User: The target is a bacterial MmcQ/YjbR family DNA-binding protein.

Target sequence: MTGKQFSELALSFPGTETVPHFERIGFKISGRRMFATYLEKDNSCNIFFTPAEQRLFCKMSKSGIYPVPNKWGEKGATTFDLNTVDMSLVREALYSAYNTVLNSFPKK

Starting nanobody, numbered sequentially along the chain: QLQLVESGGGLVQAGGSMRLSCAASRNIGGLLLGWHRQAPGKQRELVAKIVGDDTNNADSVKGRFTISRDNTKNTVYLQMNSLKVEDTAVYYCAAALFPIGQDYWGQGTQVTVSS

This is the structural model for those sequences.
């Protein structure tokens, strides 16, 4: 899927907006933490899961879905290769991460 | 919440070296830390980033610039060697916590490389 398609999908959930994040585009619910980022350079995204969600999605694509290779990966930050992973799986992953933020307490 | 203050910029001749520092107002362990730069008329670009001991550099500075940190001083550094005129920019320190609410930015420090 393209970066435009990814951005449209991430913004399709109610109350979402983009923010800059280092070399990436971040996606968040207003007033809350980011649930995803997009990197144009390699057409990948990071989706921020619980560890349980991360284990689930990583099993669905061994080469296309993997933890970020640092301490944030251990906490649930997960890379999706948008060149290889199906749009339907990306949509399910984004919906899962979005709902986790939506059902959390808002930041002050 | 998190304040970042850059220092060490200035004027340097091409081929020279310079070290930038970024002092943080809190413990930097576990943070994503990085240096960005913005040349006149250009968009701000990532130069180097560090999480724990894992570093990544932009291709344009690979082999010339080194990011490092000293957790005891809450400071991140950018060592710049073999400087070129095209490295002339305002250099910004940036940080992010996980989970990410927003990124934090310093005010920037000017680096000018003369031929």
């Amino acid at each position: 899927m393209t970066g435009k398609q990814f951005s449209e999908l991430a913004l399709s959930f109610p109350g979402t907006e983009t923010v800059p994040h280092f070399e990436r585009i971040g996606f968040k619910i207003s007033g809350r933490r980011m649930f995803a980022t997009y990197l144009e350079k390699d057409n990948s995204c990071n989706i921020f899961f619980t560890p349980a969600e991360q284990r689930l999605f990583c099993k669905m694509s061994k080469s296309g879905i993997y933890p970020v290779p640092n301490k944030w990966g251990e906490k649930g930050a997960t890379t999706f290769d948008l060149n290889t992973v199906d749009m339907s799986l990306v949509r399910e992953a984004l919906y899962s991460a979005y709902n986790t933020v939506l059902n959390s307490f808002p930041k002050k | 919440q998190l304040q970042l203050v850059e220092s060490g910029g200035g004027l340097v001749q091409a081929g020279g070296s310079m070290r930038l520092s970024c002092a943080a107002s809190r413990n930097i362990g576990g943070l994503l830390l990085g240096w960005h730069r913005q040349a006149p008329g250009k968009q701000r670009e990532l130069v180097a980033k560090i999480v724990g001991d894992d570093t990544n550099n932009a291709d344009s500075v690979k082999g010339r610039f080194t990011i490092s940190r000293d957790n005891t001083k809450n400071t991140v550094y950018l060592q710049m060697n073999s400087l070129k005129v095209e490295d002339t920019a305002v250099y910004y320190c940036a940080a992010a916590l996980f989970p990410i609410g927003q990124d934090y930015w310093g005010q920037g420090t000017q680096v000018t490389v003369s031929s």

All structures and binding effects here are computed and would need testing by experiment.

What does I100G/G101R do in the first round?

Advisor: It is predicted to be severely damaging. In the binder's CDR3, I100 rests against target H21, M34, F48 and W72 and shares a backbone hydrogen bond with M34, while G101 only grazes target K28 and R33. The variant has no reliable pose. Glycine removes a hydrophobic side chain and arginine brings positive charge toward basic residues, so either could be responsible.

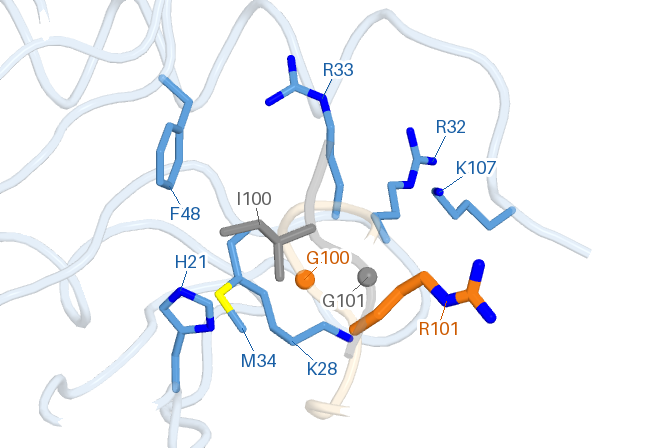
I100G/G101R overlaid on the earlier pose near target H21, R33, M34 and F48, with old side chains gray, new ones orange and target residues blue. Throughout, dashed lines are the polar contacts of just the one model drawn; a bond that most other predictions lack is treated as absent in the text.

User: What about G29D/F98Y/I100S?

Advisor: This too is predicted to be highly damaging. Binder G29, in CDR1, has no stable contact, whereas F98, in CDR3, lies against target F48, W72, K75 and A77. The variant cannot be placed confidently. Small, polar serine seems a poor substitute for binder I100, though this round cannot separate the mutations.

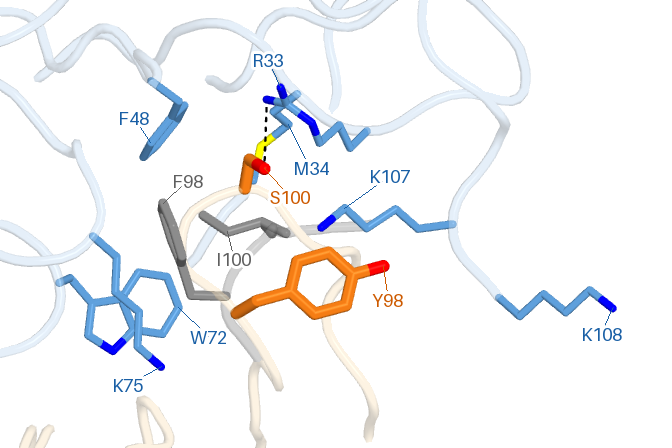
I100S and F98Y with target M34, F48, W72 and K75.

User: How does V51L/P99L fare?

Advisor: The pair is predicted to be damaging. In CDR2, L51 keeps the contact with target N70 and adds W72, while L99 in CDR3 meets target R33 as proline did. However, binder G30 loses its backbone hydrogen bond to target W72, and binder I100 loses its bond to target M34 and its contact with H21. The substitutions may shift the loops.

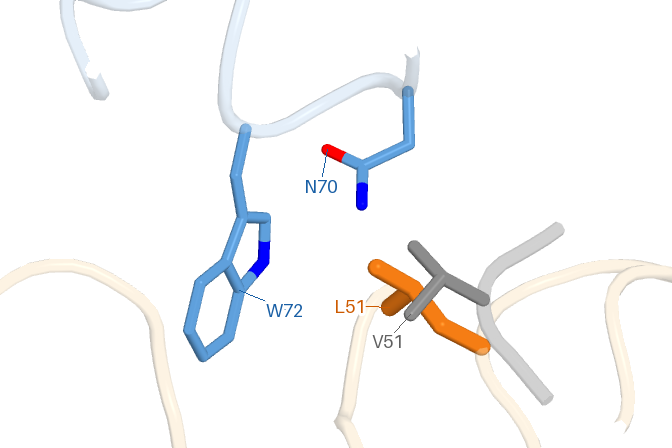
V51L beside target N70 and W72.

User: And G30A/V51L/A95H?

Advisor: These are predicted to be very damaging. Originally, binder G30 bonds to target W72, binder V51 touches target N70, and A95 in CDR3 brushes target F22. With no dependable pose for the variant, crowding by the larger side chains is only a possibility.

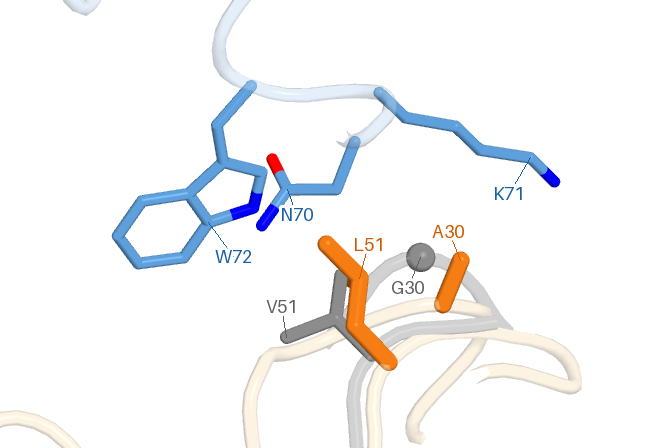
V51L and G30A overlaid on the earlier pose near target N70, K71 and W72.

User: What happens with G29D/F98Y?

Advisor: It is predicted to be advantageous and becomes the reference. Where glycine had no steady partner, binder D29 forms a salt bridge with target K71. Binder Y98 preserves the aromatic packing and adds a hydrogen bond to the backbone of target A77. Either may supply the gain. The second round differed only by I100S, which ties that large loss to the serine.

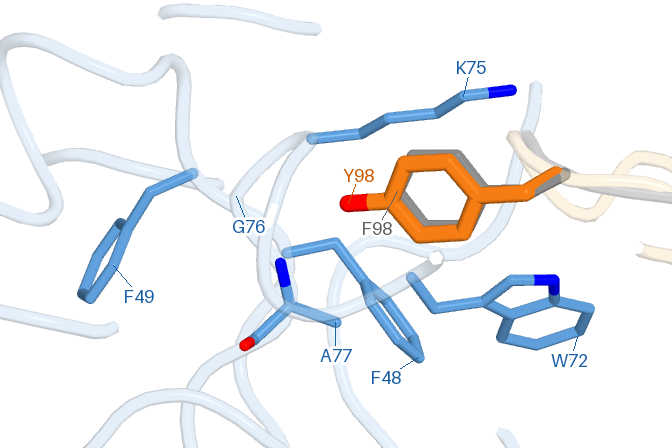
F98Y among target F48, W72, K75 and A77.

User: What does D54S/L97F do?

Advisor: This pair is predicted to be advantageous, and both mutations join the reference. In CDR2, D54 only skimmed target P69 and N70, whereas serine hydrogen-bonds to the P69 backbone, plausibly because its hydroxyl can donate to a carbonyl. Position 97 in CDR3 hardly reaches target W72 with either side chain, so its share is unclear.

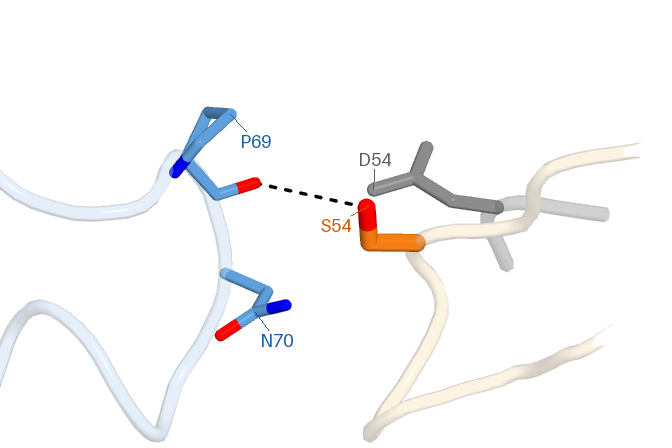
D54S beside target P69 and N70.

User: How about L32F/S54N?

Advisor: It is predicted to be strongly damaging. In CDR1, L32 sits against target F22 and W72, while binder S54 bonds to target P69. No trustworthy pose emerges. Phenylalanine may be too bulky beside those target rings, but the asparagine could also contribute.

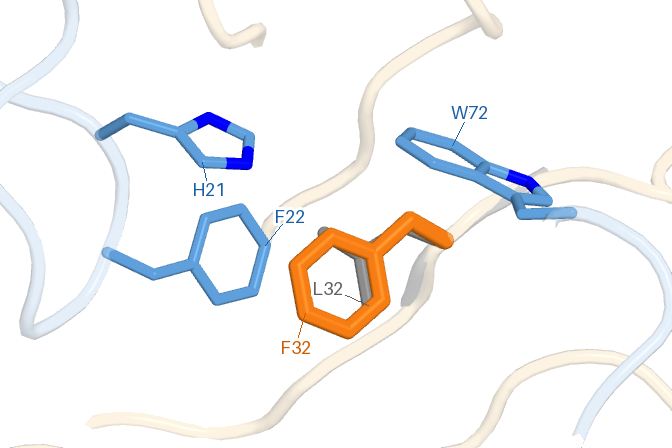
L32F with target H21, F22 and W72.

User: And L32F/F97W/D103P?

Advisor: The combination is predicted to be severely damaging. In CDR3, D103 nestles against target H21 and F22, hydrogen-bonding to H21 and the F22 backbone. Proline cannot offer the same polar side chain, and binder positions 32 and 97 both grow near target W72. These reasons are tentative, since the variant's placement is uncertain.

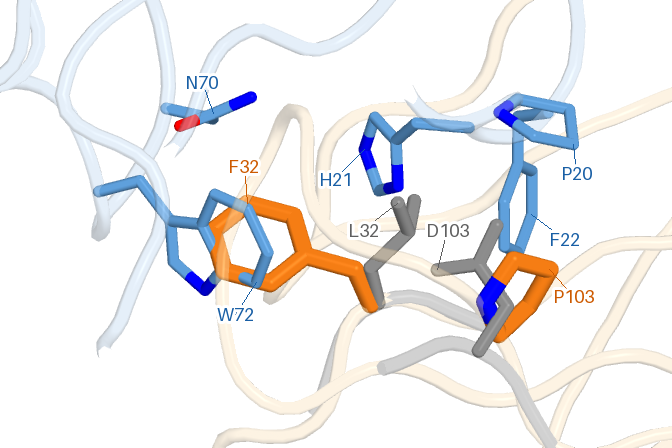
D103P and L32F overlaid on the earlier pose near target H21, F22 and W72.

User: What comes of G30N/L33I/Y98P?

Advisor: Together they are predicted to be highly damaging. In CDR1, N30 retains the backbone bond to target W72, and position 33 still only grazes target F22. Binder P98 keeps target W72 but gives up F48, K75 and A77, and binder K49 slips off target F22. Losing the aromatic ring is the likeliest cause.

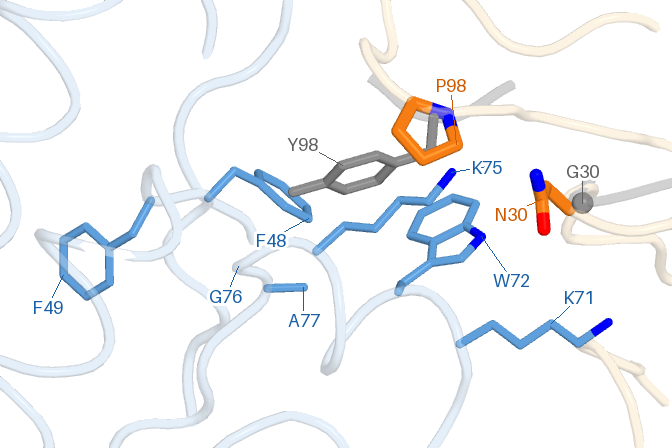
Y98P and G30N with target F48, W72, K75 and A77.

User: What about S54T/D103Q?

Advisor: This is predicted to be very damaging. Binder T54 keeps the bond to target P69 and adds packing against N70, while binder Q103 reproduces aspartate's interactions with target H21 and F22. The contacts do not explain the loss.

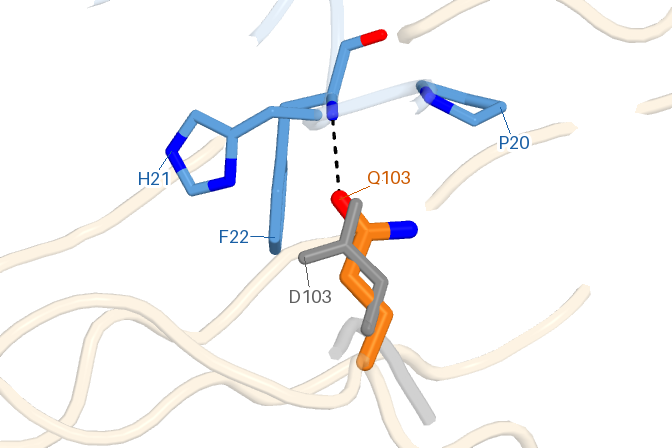
D103Q beside target P20, H21 and F22.

User: How does G34L/I100F compare?

Advisor: It is predicted to be strongly damaging. L34 in CDR1 presses on target F22, which glycine scarcely reached, and binder A96 and W105 join it there. Yet K49 in CDR2 loses target F22 and its salt bridge with target E23. Binder F100 keeps isoleucine's packing partners but loses the backbone bond to target M34. Added bulk may displace these polar interactions.

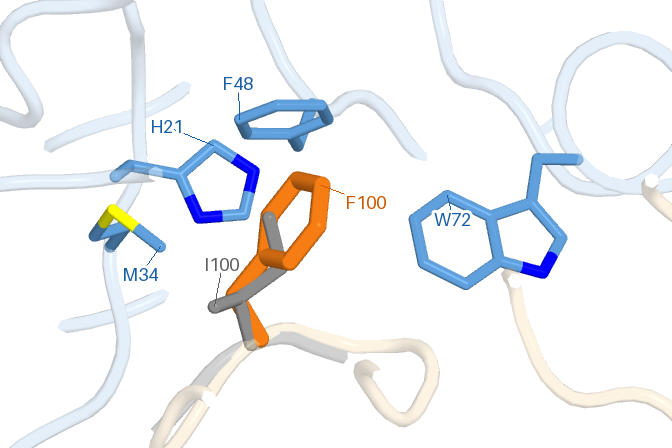
I100F among target H21, M34, F48 and W72.

User: And Y98K/P99M?

Advisor: That pair is predicted to be severely damaging. In the reference, binder Y98 covers the target patch around F48 and W72, and binder P99 leans on target R33. The variant's binding mode is unresolved. Lysine may suit that aromatic patch poorly, especially near target K75, and replacing proline may loosen CDR3.

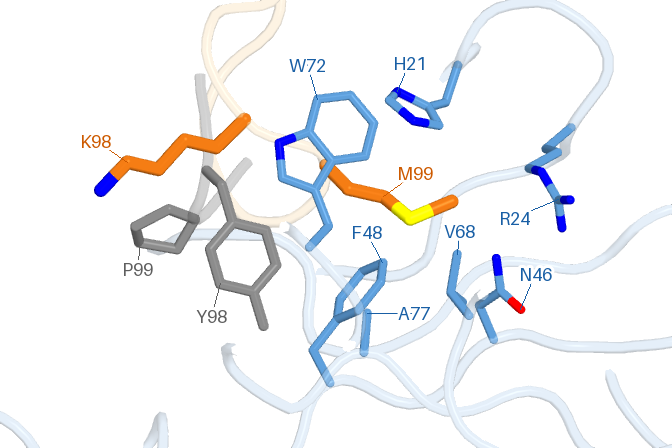
Y98K/P99M with target H21, F48, W72 and A77.

User: What does N56K/Y98F/G101I do?

Advisor: The set is predicted to be advantageous and is carried into the reference. Position 56 in CDR2 has no stable contact before or after, and binder F98 packs against the same residues as tyrosine. Binder I101 now lies against target R33, which glycine merely brushed. Packing along arginine's aliphatic stem could explain the gain, though no variant isolates it.

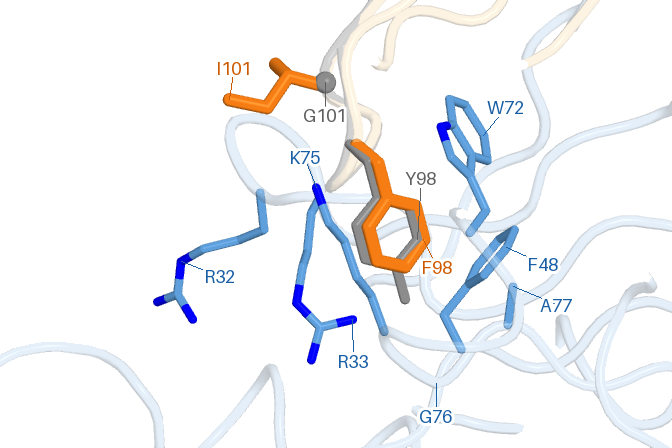
Y98F and G101I with target R33, F48, W72 and K75.

User: How about S54D/I100G/Q102G?

Advisor: These are predicted to be highly damaging. Binder G100 holds the backbone bond to target M34 but loses all of isoleucine's packing, suggesting that the bond alone is insufficient. Binder position 54, by now only lightly touching the target, stays peripheral, and G102 gains just a faint touch on target V19 and M34. Framework D59 also loses its salt bridge with target K41.

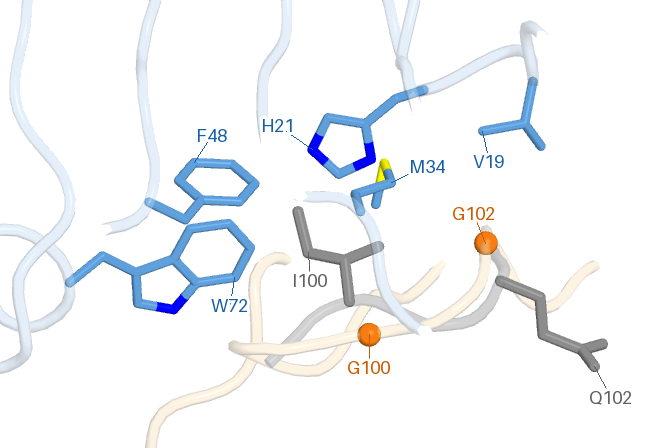
I100G and Q102G with target V19, H21, M34, F48 and W72.

User: What happens with L32E/F97P?

Advisor: It is predicted to be very damaging. Binder E32 still meets target F22 and W72 and adds a hydrogen bond to H21, but it puts negative charge in hydrophobic surroundings near target E23, which is probably costly. Binder P97 remains marginal at target W72 but may bend CDR3, as neighboring F98 loses target A77.

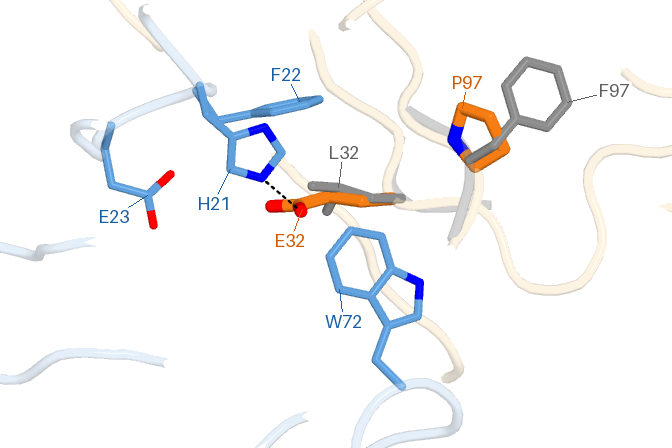
L32E/F97P with target H21, F22, E23 and W72.

User: And F97M/D103T?

Advisor: This combination is predicted to be strongly damaging. Binder M97, like phenylalanine, only skims target W72. Binder T103 loses aspartate's hydrogen bonds and close packing with target H21 and F22. Its branched side chain probably cannot match the carboxylate's reach and geometry.

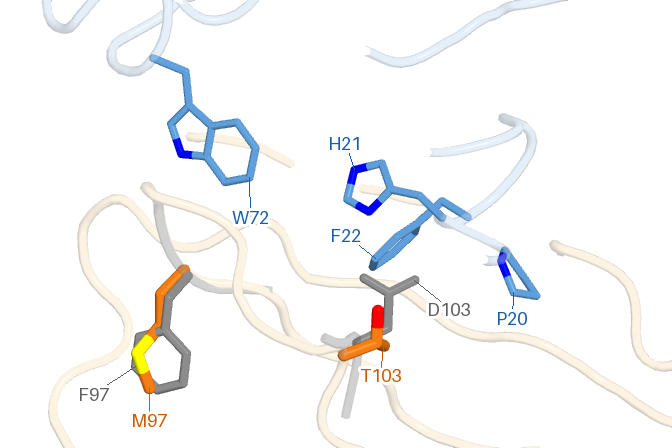
D103T and F97M with target P20, H21, F22 and W72.

User: What about I100R/D103L?

Advisor: The two are predicted to be severely damaging, and no credible pose is found. Arginine puts a charge where binder I100 met target M34, F48 and W72, while leucine lacks the polar group that binder D103 offered target H21 and F22. Either mismatch could account for the result.

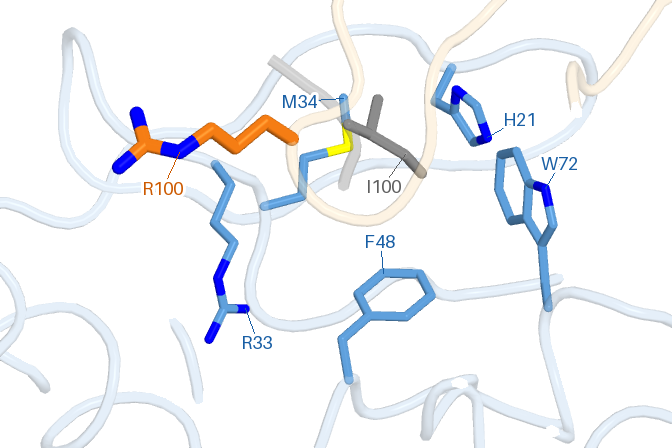
I100R overlaid on the earlier pose near target H21, M34, F48 and W72.

User: How does D29R/I100Y fare?

Advisor: It is predicted to be highly damaging. Binder R29 forfeits the salt bridge with target K71. Binder Y100 keeps target H21 and M34 and bonds to the P20 backbone, but leaves F48 and W72, perhaps because the longer, polar-tipped ring fits differently. Binder K49 and F98 also lose packing on target E23 and A77, respectively. New CDR2 contacts with target P69, N70 and K71 apparently do not compensate.

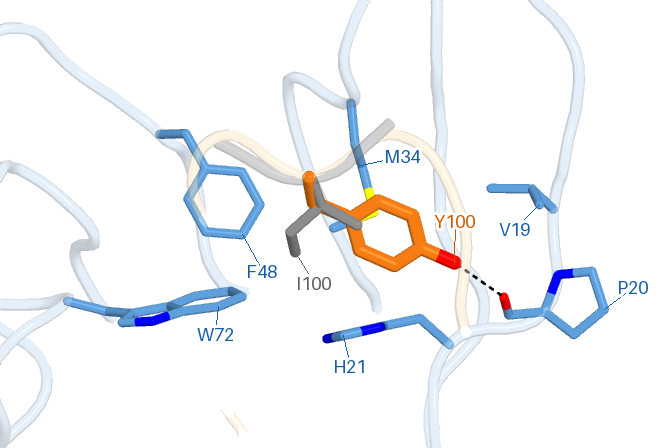
I100Y with target P20, H21, M34, F48 and W72.

User: Which design ranks highest, and what does this target want from a binder?

Advisor: The best carries G29D/D54S/N56K/L97F/G101I, a set predicted to be strongly advantageous over the start.

Its sequence is: QLQLVESGGGLVQAGGSMRLSCAASRNIDGLLLGWHRQAPGKQRELVAKIVGDSTKNADSVKGRFTISRDNTKNTVYLQMNSLKVEDTAVYYCAAAFFPIIQDYWGQGTQVTVSS

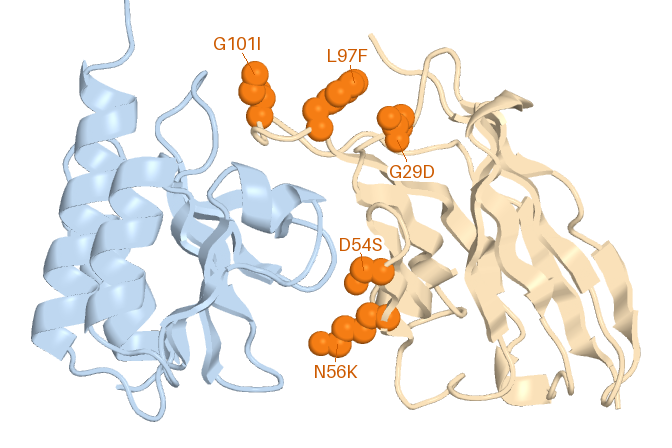
The whole final complex, with the target pale blue, the binder pale orange and side chains that differ from the start as orange spheres.

The predictions favor a hydrophobic CDR3 with isoleucine at 100, filling the space by target H21, M34, F48 and W72 while keeping its backbone bond to M34. Beside it, they favor phenylalanine or tyrosine at binder 98, with P99 and I101 against target R33. Around target H21 and F22, the preferred binder residues are leucine at 32 and aspartate at 103. The best design also pairs binder D29 with target K71 and binder K49 with target E23, and keeps a small serine at binder 54.

Because the mutations came in groups, most individual preferences are inferences. With that limit, the predictions favor avoiding tiny, polar, charged or aromatic replacements for binder I100, loss of the ring at 98, extra bulk or charge at 32, and replacement of D103. Added contacts tend not to pay when existing backbone bonds or salt bridges are lost with them.